The site on the heme-degrading monooxygenase HmoA from Actinomycetes posed a problem of mixed chemistry. Its helices presented glutamates and arginines close to small nonpolar patches, with strands and a loop alongside, so a nanobody had to cover greasy surface while accommodating both kinds of charge.

Target sequence: MILEVALIDIRPGEEEAFAAAYRKAHPIVRGTPGFRSIRMTRGVESPSRFVLLVEWDSVEAHLENFRASERFNEWRGLIGQYFAGPPLVEHFTDVPTDA

Starting nanobody (VHH): EVQVVESGGGLVQPGGSLRLSCAASGFSLTNILNAMAWYRQAPGNQHERVAIIFGSGRTKYPDSVKGRFTISRDNAKNTGYLQMNSLKSEDTAVYYCARGRFDLRSDENYLYWGQGTQVTVSS

In silico complex, binder last:
């Protein structure tokens, strides 16, 4: 299990258009082999800042099945116009709390 | 410095075989952010990816070459290979090795091409 975290800054005033575009675009990500879950969140202190959270079976699933595919081009085509700058994307694993 | 250098191209008859090599330097073929791919371009056509091997070792091929082409690598030599069997005249093209890198801040999936090696399949 791998968590993709994408920090996305949206041009001020375009947040609602971006959210609408995301609602149309998120099924593209969901259809990807190795996808587990997706959640888009919006900043409370900074309402033009969004954090996308995607769970994958592995980093390879994200990169090989989504990023290297036509699905990524479709996704970018729907949402990329709203970005104020390039997203920061990193992958994380859980810090265990139980043995 | 990142480099890929192709070799092994040539003239071969239909039904024949060739093995292309791609010597890589400046990056690891096993790094999860890297991939090695072979592309080809015939005159008047766009580049076509004919094989890719990911850092994981997983491979993919388009239907046009599946079952005839095999990508592999020797991690100790940091070298990739494309074995091409049952060659057809439509396989005639310049073949390029490419290092792919997943840039998570852009839409670019590879940054470095080799010079290309000519493969000609003719009777």
């Amino acid at each position: 299990m791998i968590l993709e975290v994408a920090l996305i800054d949206i041009r001020p005033g375009e947040e609602e258009a971006f959210a609408a575009a995301y609602r149309k675009a998120h099924p593209i990500v969901r259809g990807t082999p190795g996808f587990r879950s997706i959640r888009m969140t919006r900043g409370v202190e900074s309402p033009s800042r969004f954090v996308l959270l995607v769970e994958w079976d592995s980093v390879e699933a994200h990169l090989e099945n989504f990023r290297a595919s036509e699905r990524f081009n479709e996704w970018r085509g729907l949402i990329g116009q709203y970005f104020a700058g390039p997203p920061l994307v990193e992958h994380f694993t859980d810090v265990p709390t139980d043995a | 410095e990142v480099q890929v250098v192709e070799s092994g191209g040539g003239l071969v008859q239909p039904g024949g075989s060739l093995r292309l090599s791609c010597a890589a330097s400046g990056f690891s073929l096993t790094n999860i952010l890297n991939a090695m791919a072979w592309y080809r371009q015939a005159p008047g056509n766009q580049h076509e990816r004919v094989a890719i091997i990911f850092g994981s070792g997983r491979t993919k091929y388009p239907d046009s070459v599946k079952g005839r082409f095999t990508i592999s690598r020797d991690n100790a030599k940091n070298t990739g290979y494309l074995q091409m069997n049952s060659l057809k005249s439509e396989d005639t093209a310049v073949y390029y090795c490419a290092r792919g890198r997943f840039d998570l801040r852009s839409d670019e999936n590879y940054l470095y091409w080799g010079q290309g090696t000519q493969v000609t399949v003719s009777s």

All structures and changes in binding described here were predicted by computation, and none was measured. Numbering runs sequentially along each chain, without an antibody scheme. Each variant was compared with its parent, the best design up to that point.

At the start, the binder's CDR1 rested on target Val59 and Glu60, CDR2 gathered around target Glu64, and CDR3 reached from target Leu63 and Arg67 across to Arg76 and Val89.

## Variant 1: position 108

The first change put arginine in place of Glu108, a CDR3 residue that only grazed target Arg67. It was expected to help, and this variant became the parent.

Arg108 hydrogen bonded to target Arg67 through its backbone. That bond does not require an arginine side chain, so the contacts did not fully explain the gain.

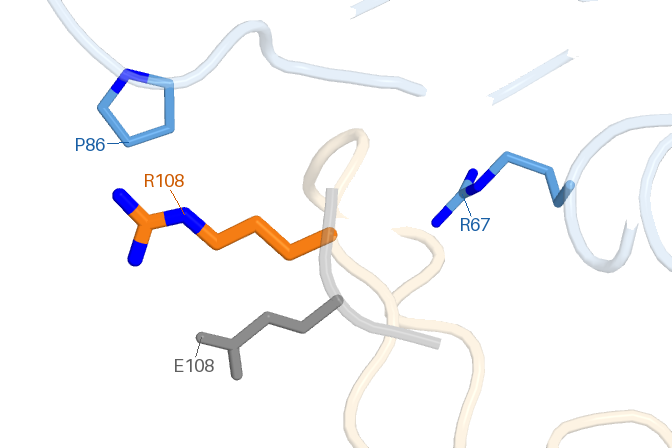
Arginine (orange) in place of binder Glu108 (gray), with target Arg67 and Pro86 (blue) and the old binder overlaid on the new pose. The close-ups each come from a single predicted structure, whose polar contacts are dashed; only those that persist from model to model count as bonds in the text.

## Variant 2: position 105

Glycine went in place of Arg105 in CDR3, which had brushed target Pro87, Leu88 and Val89. The modelled interaction got much weaker, and the change was dropped.

No reliable pose emerged. Glycine frees the backbone, which may have loosened this version of the loop, but the faint original contacts offered no explanation.

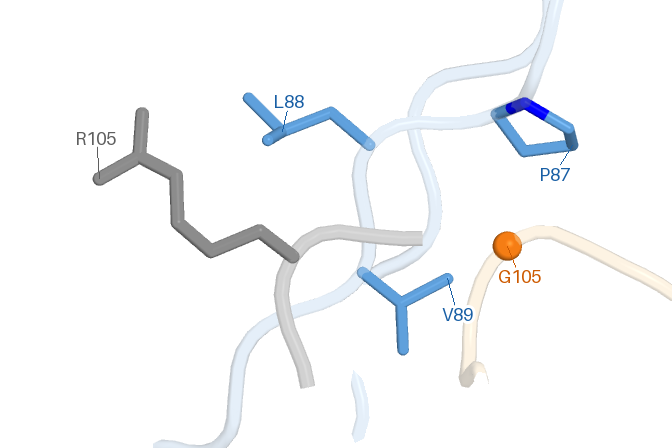
Glycine in place of binder Arg105, overlaid on the parent's pose beside target Pro87, Leu88 and Val89.

## Variant 3: position 109

This variant had glutamine in place of Asn109, a CDR3 residue that hydrogen bonded to both the backbone and the side chain of target Arg67. By the model it was far less likely to bind, so asparagine stayed.

The binder could not be placed with confidence. Glutamine carries the same amide one carbon farther out, suggesting that the paired bonds depended on exact reach.

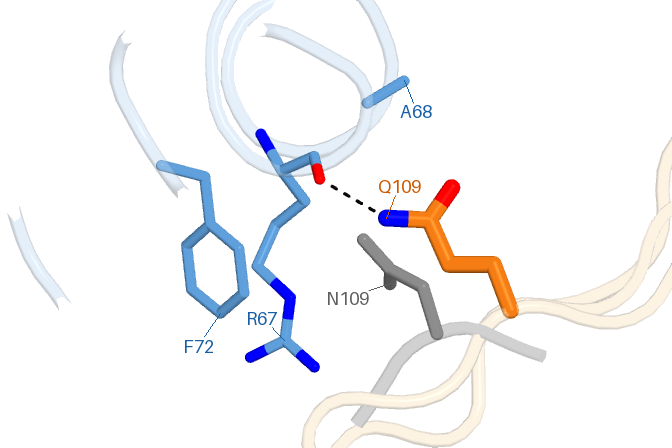
Glutamine in place of binder Asn109, with target Arg67, Ala68 and Phe72.

## Variant 4: position 102

Next came tyrosine in place of Phe102, whose ring in CDR3 lay against target Leu63, Arg67 and Ala68. The change was predicted to destabilize the complex and was not kept.

The resulting pose was uncertain. Tyrosine adds only a hydroxyl, which may have been crowded or left without a partner in this snug contact.

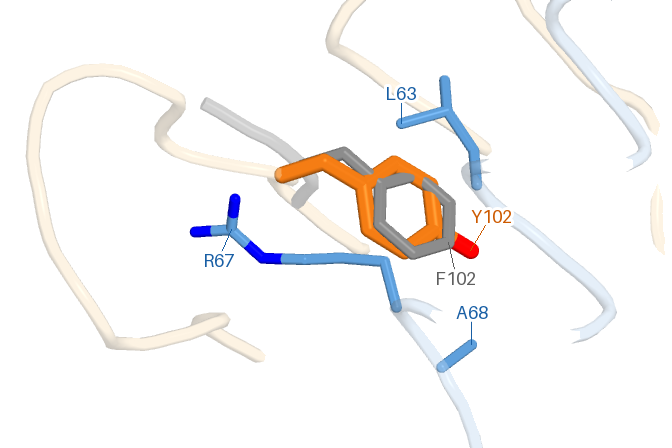
Tyrosine in place of binder Phe102, with target Leu63, Arg67 and Ala68.

## Variant 5: positions 58, 106 and 108

The binder received tyrosine in place of Arg58, phenylalanine in place of Ser106 and tyrosine in place of Arg108. Arg58 in CDR2 had formed a salt bridge with target Glu64, while both CDR3 residues bonded through their backbones to target Arg67. Together the changes were expected to hurt badly, and the parent stood.

There was no dependable pose to inspect. Losing the charge pair or crowding the loop with rings could each have been responsible.

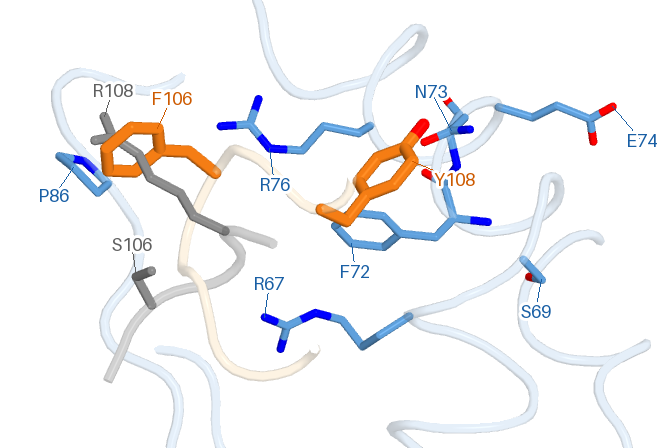
Tyrosine in place of binder Arg108 and phenylalanine in place of Ser106, overlaid on the parent's pose with target Arg67, Ser69, Phe72, Asn73, Glu74, Arg76 and Pro86.

## Variant 6: positions 100, 101 and 105

CDR3 took phenylalanine in place of Gly100, phenylalanine in place of Arg101 and glycine in place of Arg105. The first two had made no lasting target contact, and the third had skimmed target Pro87 to Val89. The modelled interaction got much stronger, and all three changes were carried forward.

Phe100 settled against target Ala68, Phe101 found no steady partner, and Gly105 grazed target Pro86 and Pro87. Binder Leu104 traded target Leu63 for Val89, while target Arg67 gained a salt bridge with binder Asp107 and lost its bond to the backbone of binder Asp103. The added nonpolar packing plausibly contributed, though no single change could be credited. Since the same glycine had been predicted to hurt alone, its effect seemed to depend on its neighbours.

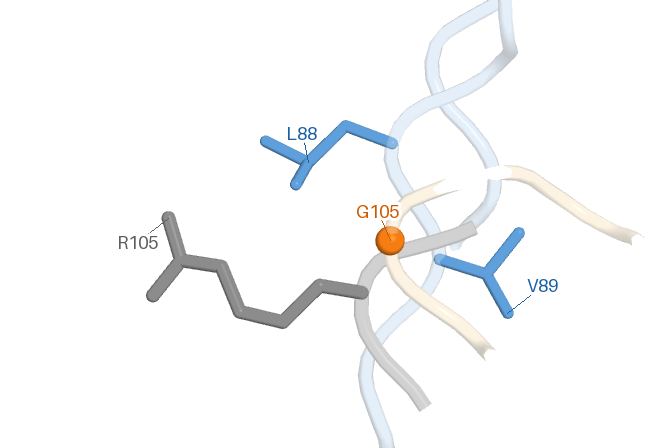
Glycine in place of binder Arg105, with target Leu88 and Val89.

## Variant 7: position 56

Isoleucine in place of Ser56 altered a CDR2 residue that hydrogen bonded to target Glu64. This variant was less likely to bind, by the model, and was set aside.

Ile56 leaned on target Glu60, while binder Arg58 lost its bond to target Asn65 and binder Leu104 left target His91. A nonpolar contact was probably poor compensation for a hydrogen bond in such acidic surroundings.

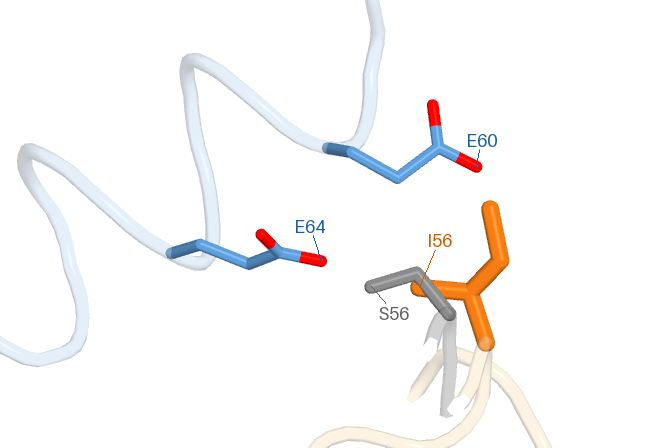
Isoleucine in place of binder Ser56, with target Glu60 and Glu64.

## Variant 8: positions 102, 107 and 109

Here CDR3 had glutamine in place of Phe102, tryptophan in place of Asp107 and isoleucine in place of Asn109. Phe102 had covered target Leu63, Arg67 and Ala68, and Asn109 had bonded to target Arg67. Asp107 had paired with target Arg67 and Arg76 and touched Pro87 and Val89. The set was predicted to destabilize the complex severely and was discarded.

No trustworthy pose resulted. A packing ring, a negative charge and a bonding amide had been removed from their positions at once, so the blame could not be divided.

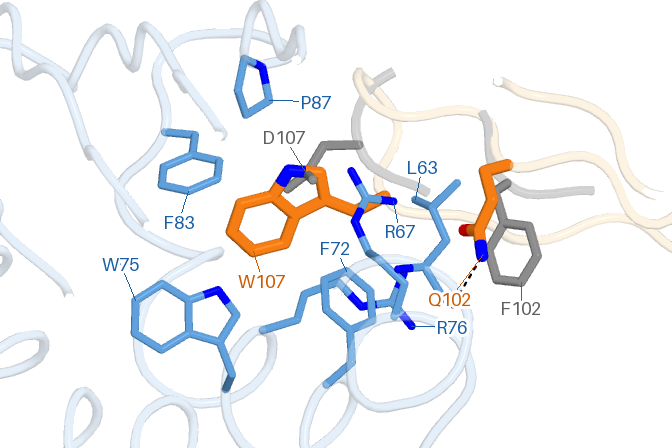
Tryptophan in place of binder Asp107 and glutamine in place of Phe102, with target Leu63, Arg67, Phe72, Trp75, Arg76, Phe83 and Pro87.

## Variant 9: position 100

Leucine was tried in place of Phe100, the CDR3 ring resting on target Ala68. Predicted binding was essentially unchanged, and the parent kept phenylalanine.

Leu100 covered the same alanine, suggesting that nonpolar bulk was enough without aromaticity. Target Arg67 regained its bond to the backbone of binder Asp103, and binder Asp107 exchanged its salbridge with that arginine for packing against target Arg76.

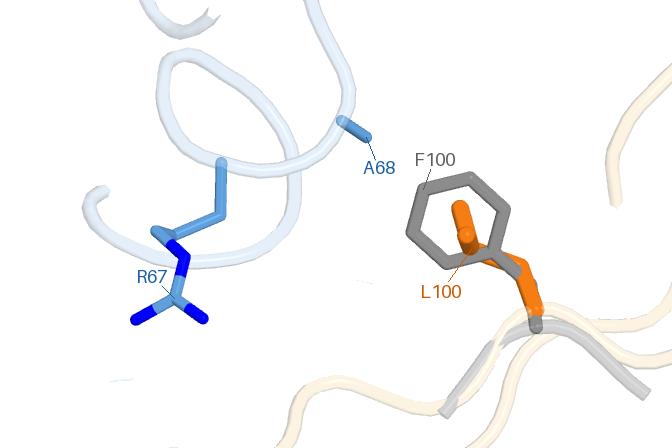
Leucine in place of binder Phe100, with target Arg67 and Ala68.

## Variant 10: position 56

Lysine went in place of Ser56, the CDR2 hydrogen bond partner of target Glu64. The modelled interaction stayed about as strong, and serine was retained.

Lys56 lay along target Glu60 and formed a salt bridge with it. One polar contact with the acidic patch had apparently been exchanged for another of similar worth.

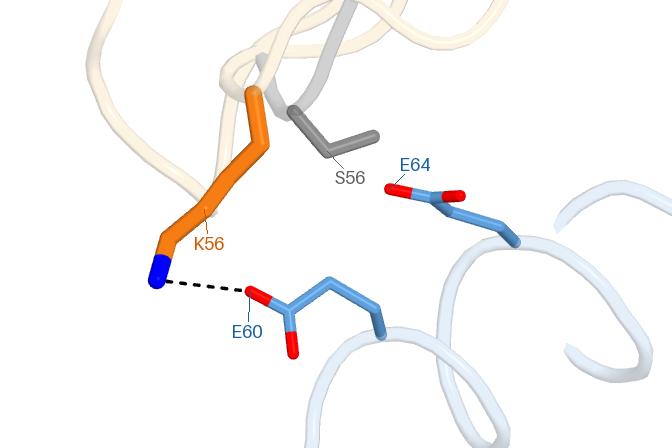
Lysine in place of binder Ser56, with target Glu60 and Glu64.

## Variant 11: position 100

Tyrosine in place of Phe100 added a hydroxyl to the CDR3 ring over target Ala68. It was expected to hurt, and the parent remained.

Tyr100 still touched that alanine, but binder Lys60 lost a hydrogen bond to target Asn65. With leucine tolerated, a reasonable inference was that the hydroxyl's polarity or extra length fitted poorly.

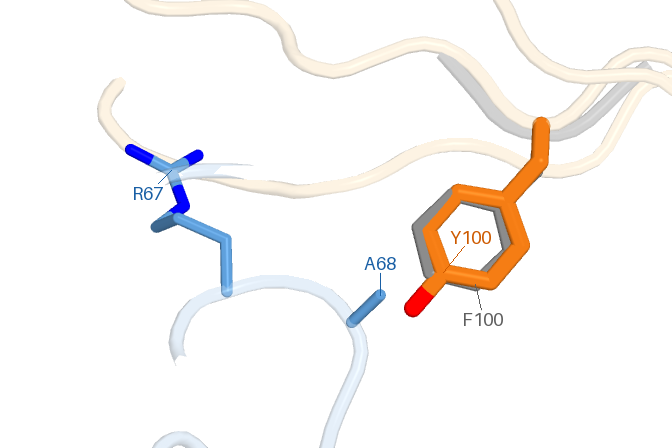
Tyrosine in place of binder Phe100, with target Arg67 and Ala68.

## Variant 12: position 56

This variant carried tyrosine in place of Ser56, whose small side chain in CDR2 bonded to target Glu64. The model made it much less likely to bind, and it went no further.

Tyr56 kept that bond and reached target Val59 and Glu60, but the binder shifted. Binder Ile32 left target Glu60, and binder Arg49 and Phe54 both lost target Ala68, although binder Asp103 and Leu104 gained contacts with target Arg67. Unlike flexible lysine, the rigid ring probably could not fit without displacing its neighbours.

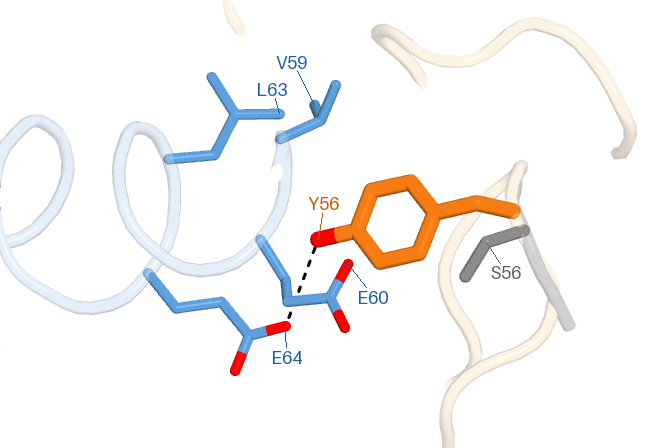
Tyrosine in place of binder Ser56, with target Val59, Glu60, Leu63 and Glu64 and the old binder overlaid on the new pose.

## Variant 13: position 54

Tyrosine was put in place of Phe54, a CDR2 ring seated against target Glu64 and Ala68. The modelled interaction became far weaker, so phenylalanine stayed.

Tyr54 bonded to target Glu64 and touched Glu60 instead of Ala68. Binder Ser56 switched from target Glu64 to Glu60, which also gained binder Arg58 and lost binder Ile32. Framework Arg49 left the backbone of target Ala68 to pair with Glu64. The hydroxyl seemed to have pulled the polar network into a poorer arrangement.

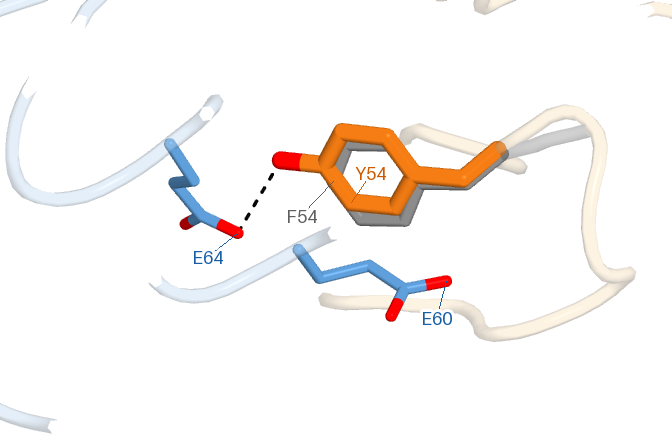
Tyrosine in place of binder Phe54, with target Glu60 and Glu64 and the old binder overlaid on the new pose.

## Variant 14: positions 100, 105 and 108

Three CDR3 residues reverted, with glycine in place of Phe100, arginine in place of Gly105 and glutamate in place of Arg108. Phe100 had covered target Ala68, and Gly105 had brushed target Pro86 and Pro87. Arg108 had made its backbone bond to target Arg67 while near the like charge of target Arg76. The combination was expected to hurt greatly and was rejected.

Gly100 made no steady contact, Arg105 paired with target Glu90, and Glu108 kept the backbone bond. Binder Asp107 lost its salt bridge to target Arg67. Only Phe101 now differed from the starting binder, so it appeared unable to sustain the earlier gains alone.

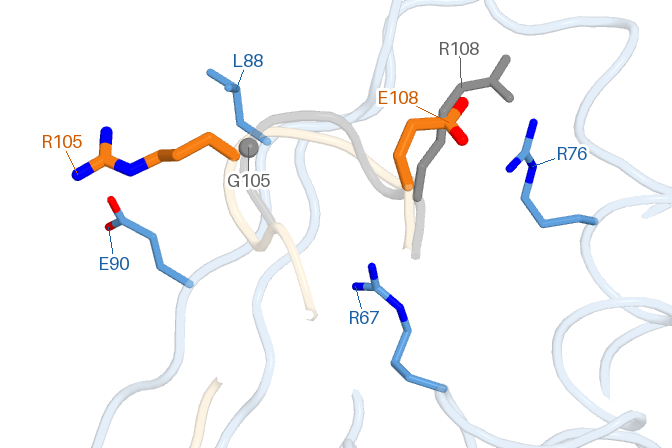
Arginine in place of binder Gly105 and glutamate in place of Arg108, with target Arg67, Arg76, Leu88 and Glu90.

## Variant 15: position 103

Glutamate in place of Asp103 lengthened a CDR3 side chain in marginal contact with target Arg67. This was predicted to stabilize the complex, giving a new parent.

Glu103 itself still hardly touched the target. However, binder Gly105 gained a backbone-to-backbone hydrogen bond with target Val89, and the backbone of binder Ser106 bonded to target Arg67. Binder Asp107 packed against target Arg76 and lost its bridge to Arg67, while binder Leu104 left target Val89 and His91. The benefit was probably indirect, arising from a reseated loop.

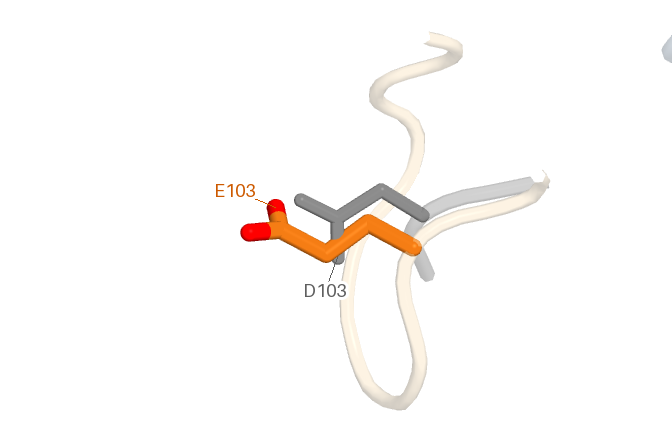
Glutamate in place of binder Asp103, with no target residue near enough to be drawn.

## Variant 16: positions 32, 56 and 107

The changes were phenylalanine in place of Ile32 in CDR1, isoleucine in place of Ser56 in CDR2 and asparagine in place of Asp107 in CDR3. Ile32 had touched target Val59, Glu60 and Leu63, and Ser56 had bonded to target Glu64. Asp107 had lain against target Arg76 and Pro87, pairing with the arginine. The variant was far less likely to bind, by the model, and the parent was kept.

Phe32 touched only target Val59 and Leu63, Ile56 met target Glu60, and Asn107 rested on target Arg76 and Phe83 without a salt bridge. Binder Gly105 also lost its bond to target Val89. The missing polar contacts were a likely cause, but only the isoleucine had been tested alone.

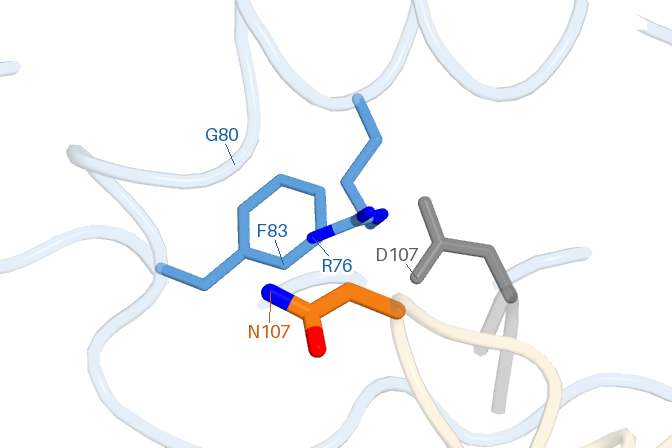
Asparagine in place of binder Asp107, with target Arg76, Gly80 and Phe83 and the old binder overlaid on the new pose.

## What the predictions favored

The best design was variant 15, carrying Phe100, Phe101, Glu103, Gly105 and Arg108, all in CDR3. Its modelled interaction was much stronger than the starting nanobody's, and its interface was predicted with confidence.

Final sequence: EVQVVESGGGLVQPGGSLRLSCAASGFSLTNILNAMAWYRQAPGNQHERVAIIFGSGRTKYPDSVKGRFTISRDNAKNTGYLQMNSLKSEDTAVYYCARFFFELGSDRNYLYWGQGTQVTVSS

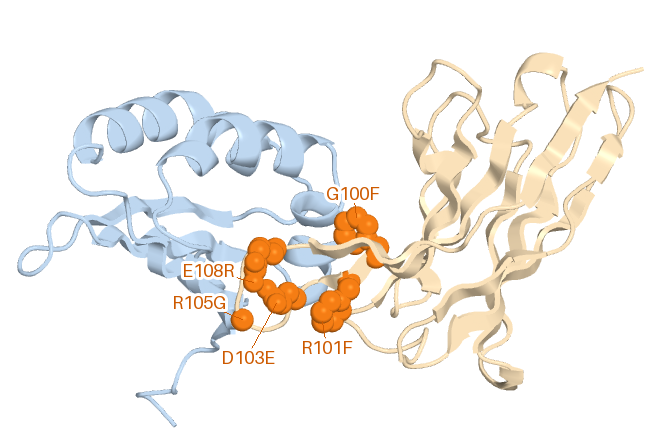
The whole final complex, with the target pale blue, the binder pale orange and the side chains that differ from the start as orange spheres.

The predictions favored nonpolar cover over the target's helical surface from Val59 to Ala68, supplied by binder Ile32, Phe54, Phe102 and either phenylalanine or leucine at 100. Around target Glu64 and Asn65 they favored hydrogen bond donors and positive charge, from binder Ser56, Arg58 and Lys60. Lysine also served at 56 by reaching target Glu60.

Target Arg67 was best met by the short amide of binder Asn109 and the backbone at 106 and 108. An acidic residue at binder 107 paired with target Arg76, although it was never changed alone. Binder Glu103 and Arg108 were preferred over the original residues for less direct reasons, and Gly105 was favored only in company with the changes at 100 and 101.

The changes to avoid in the binder, by the model, were tyrosine at 54, 100 or 102, isoleucine or tyrosine at 56, and a longer amide at 109.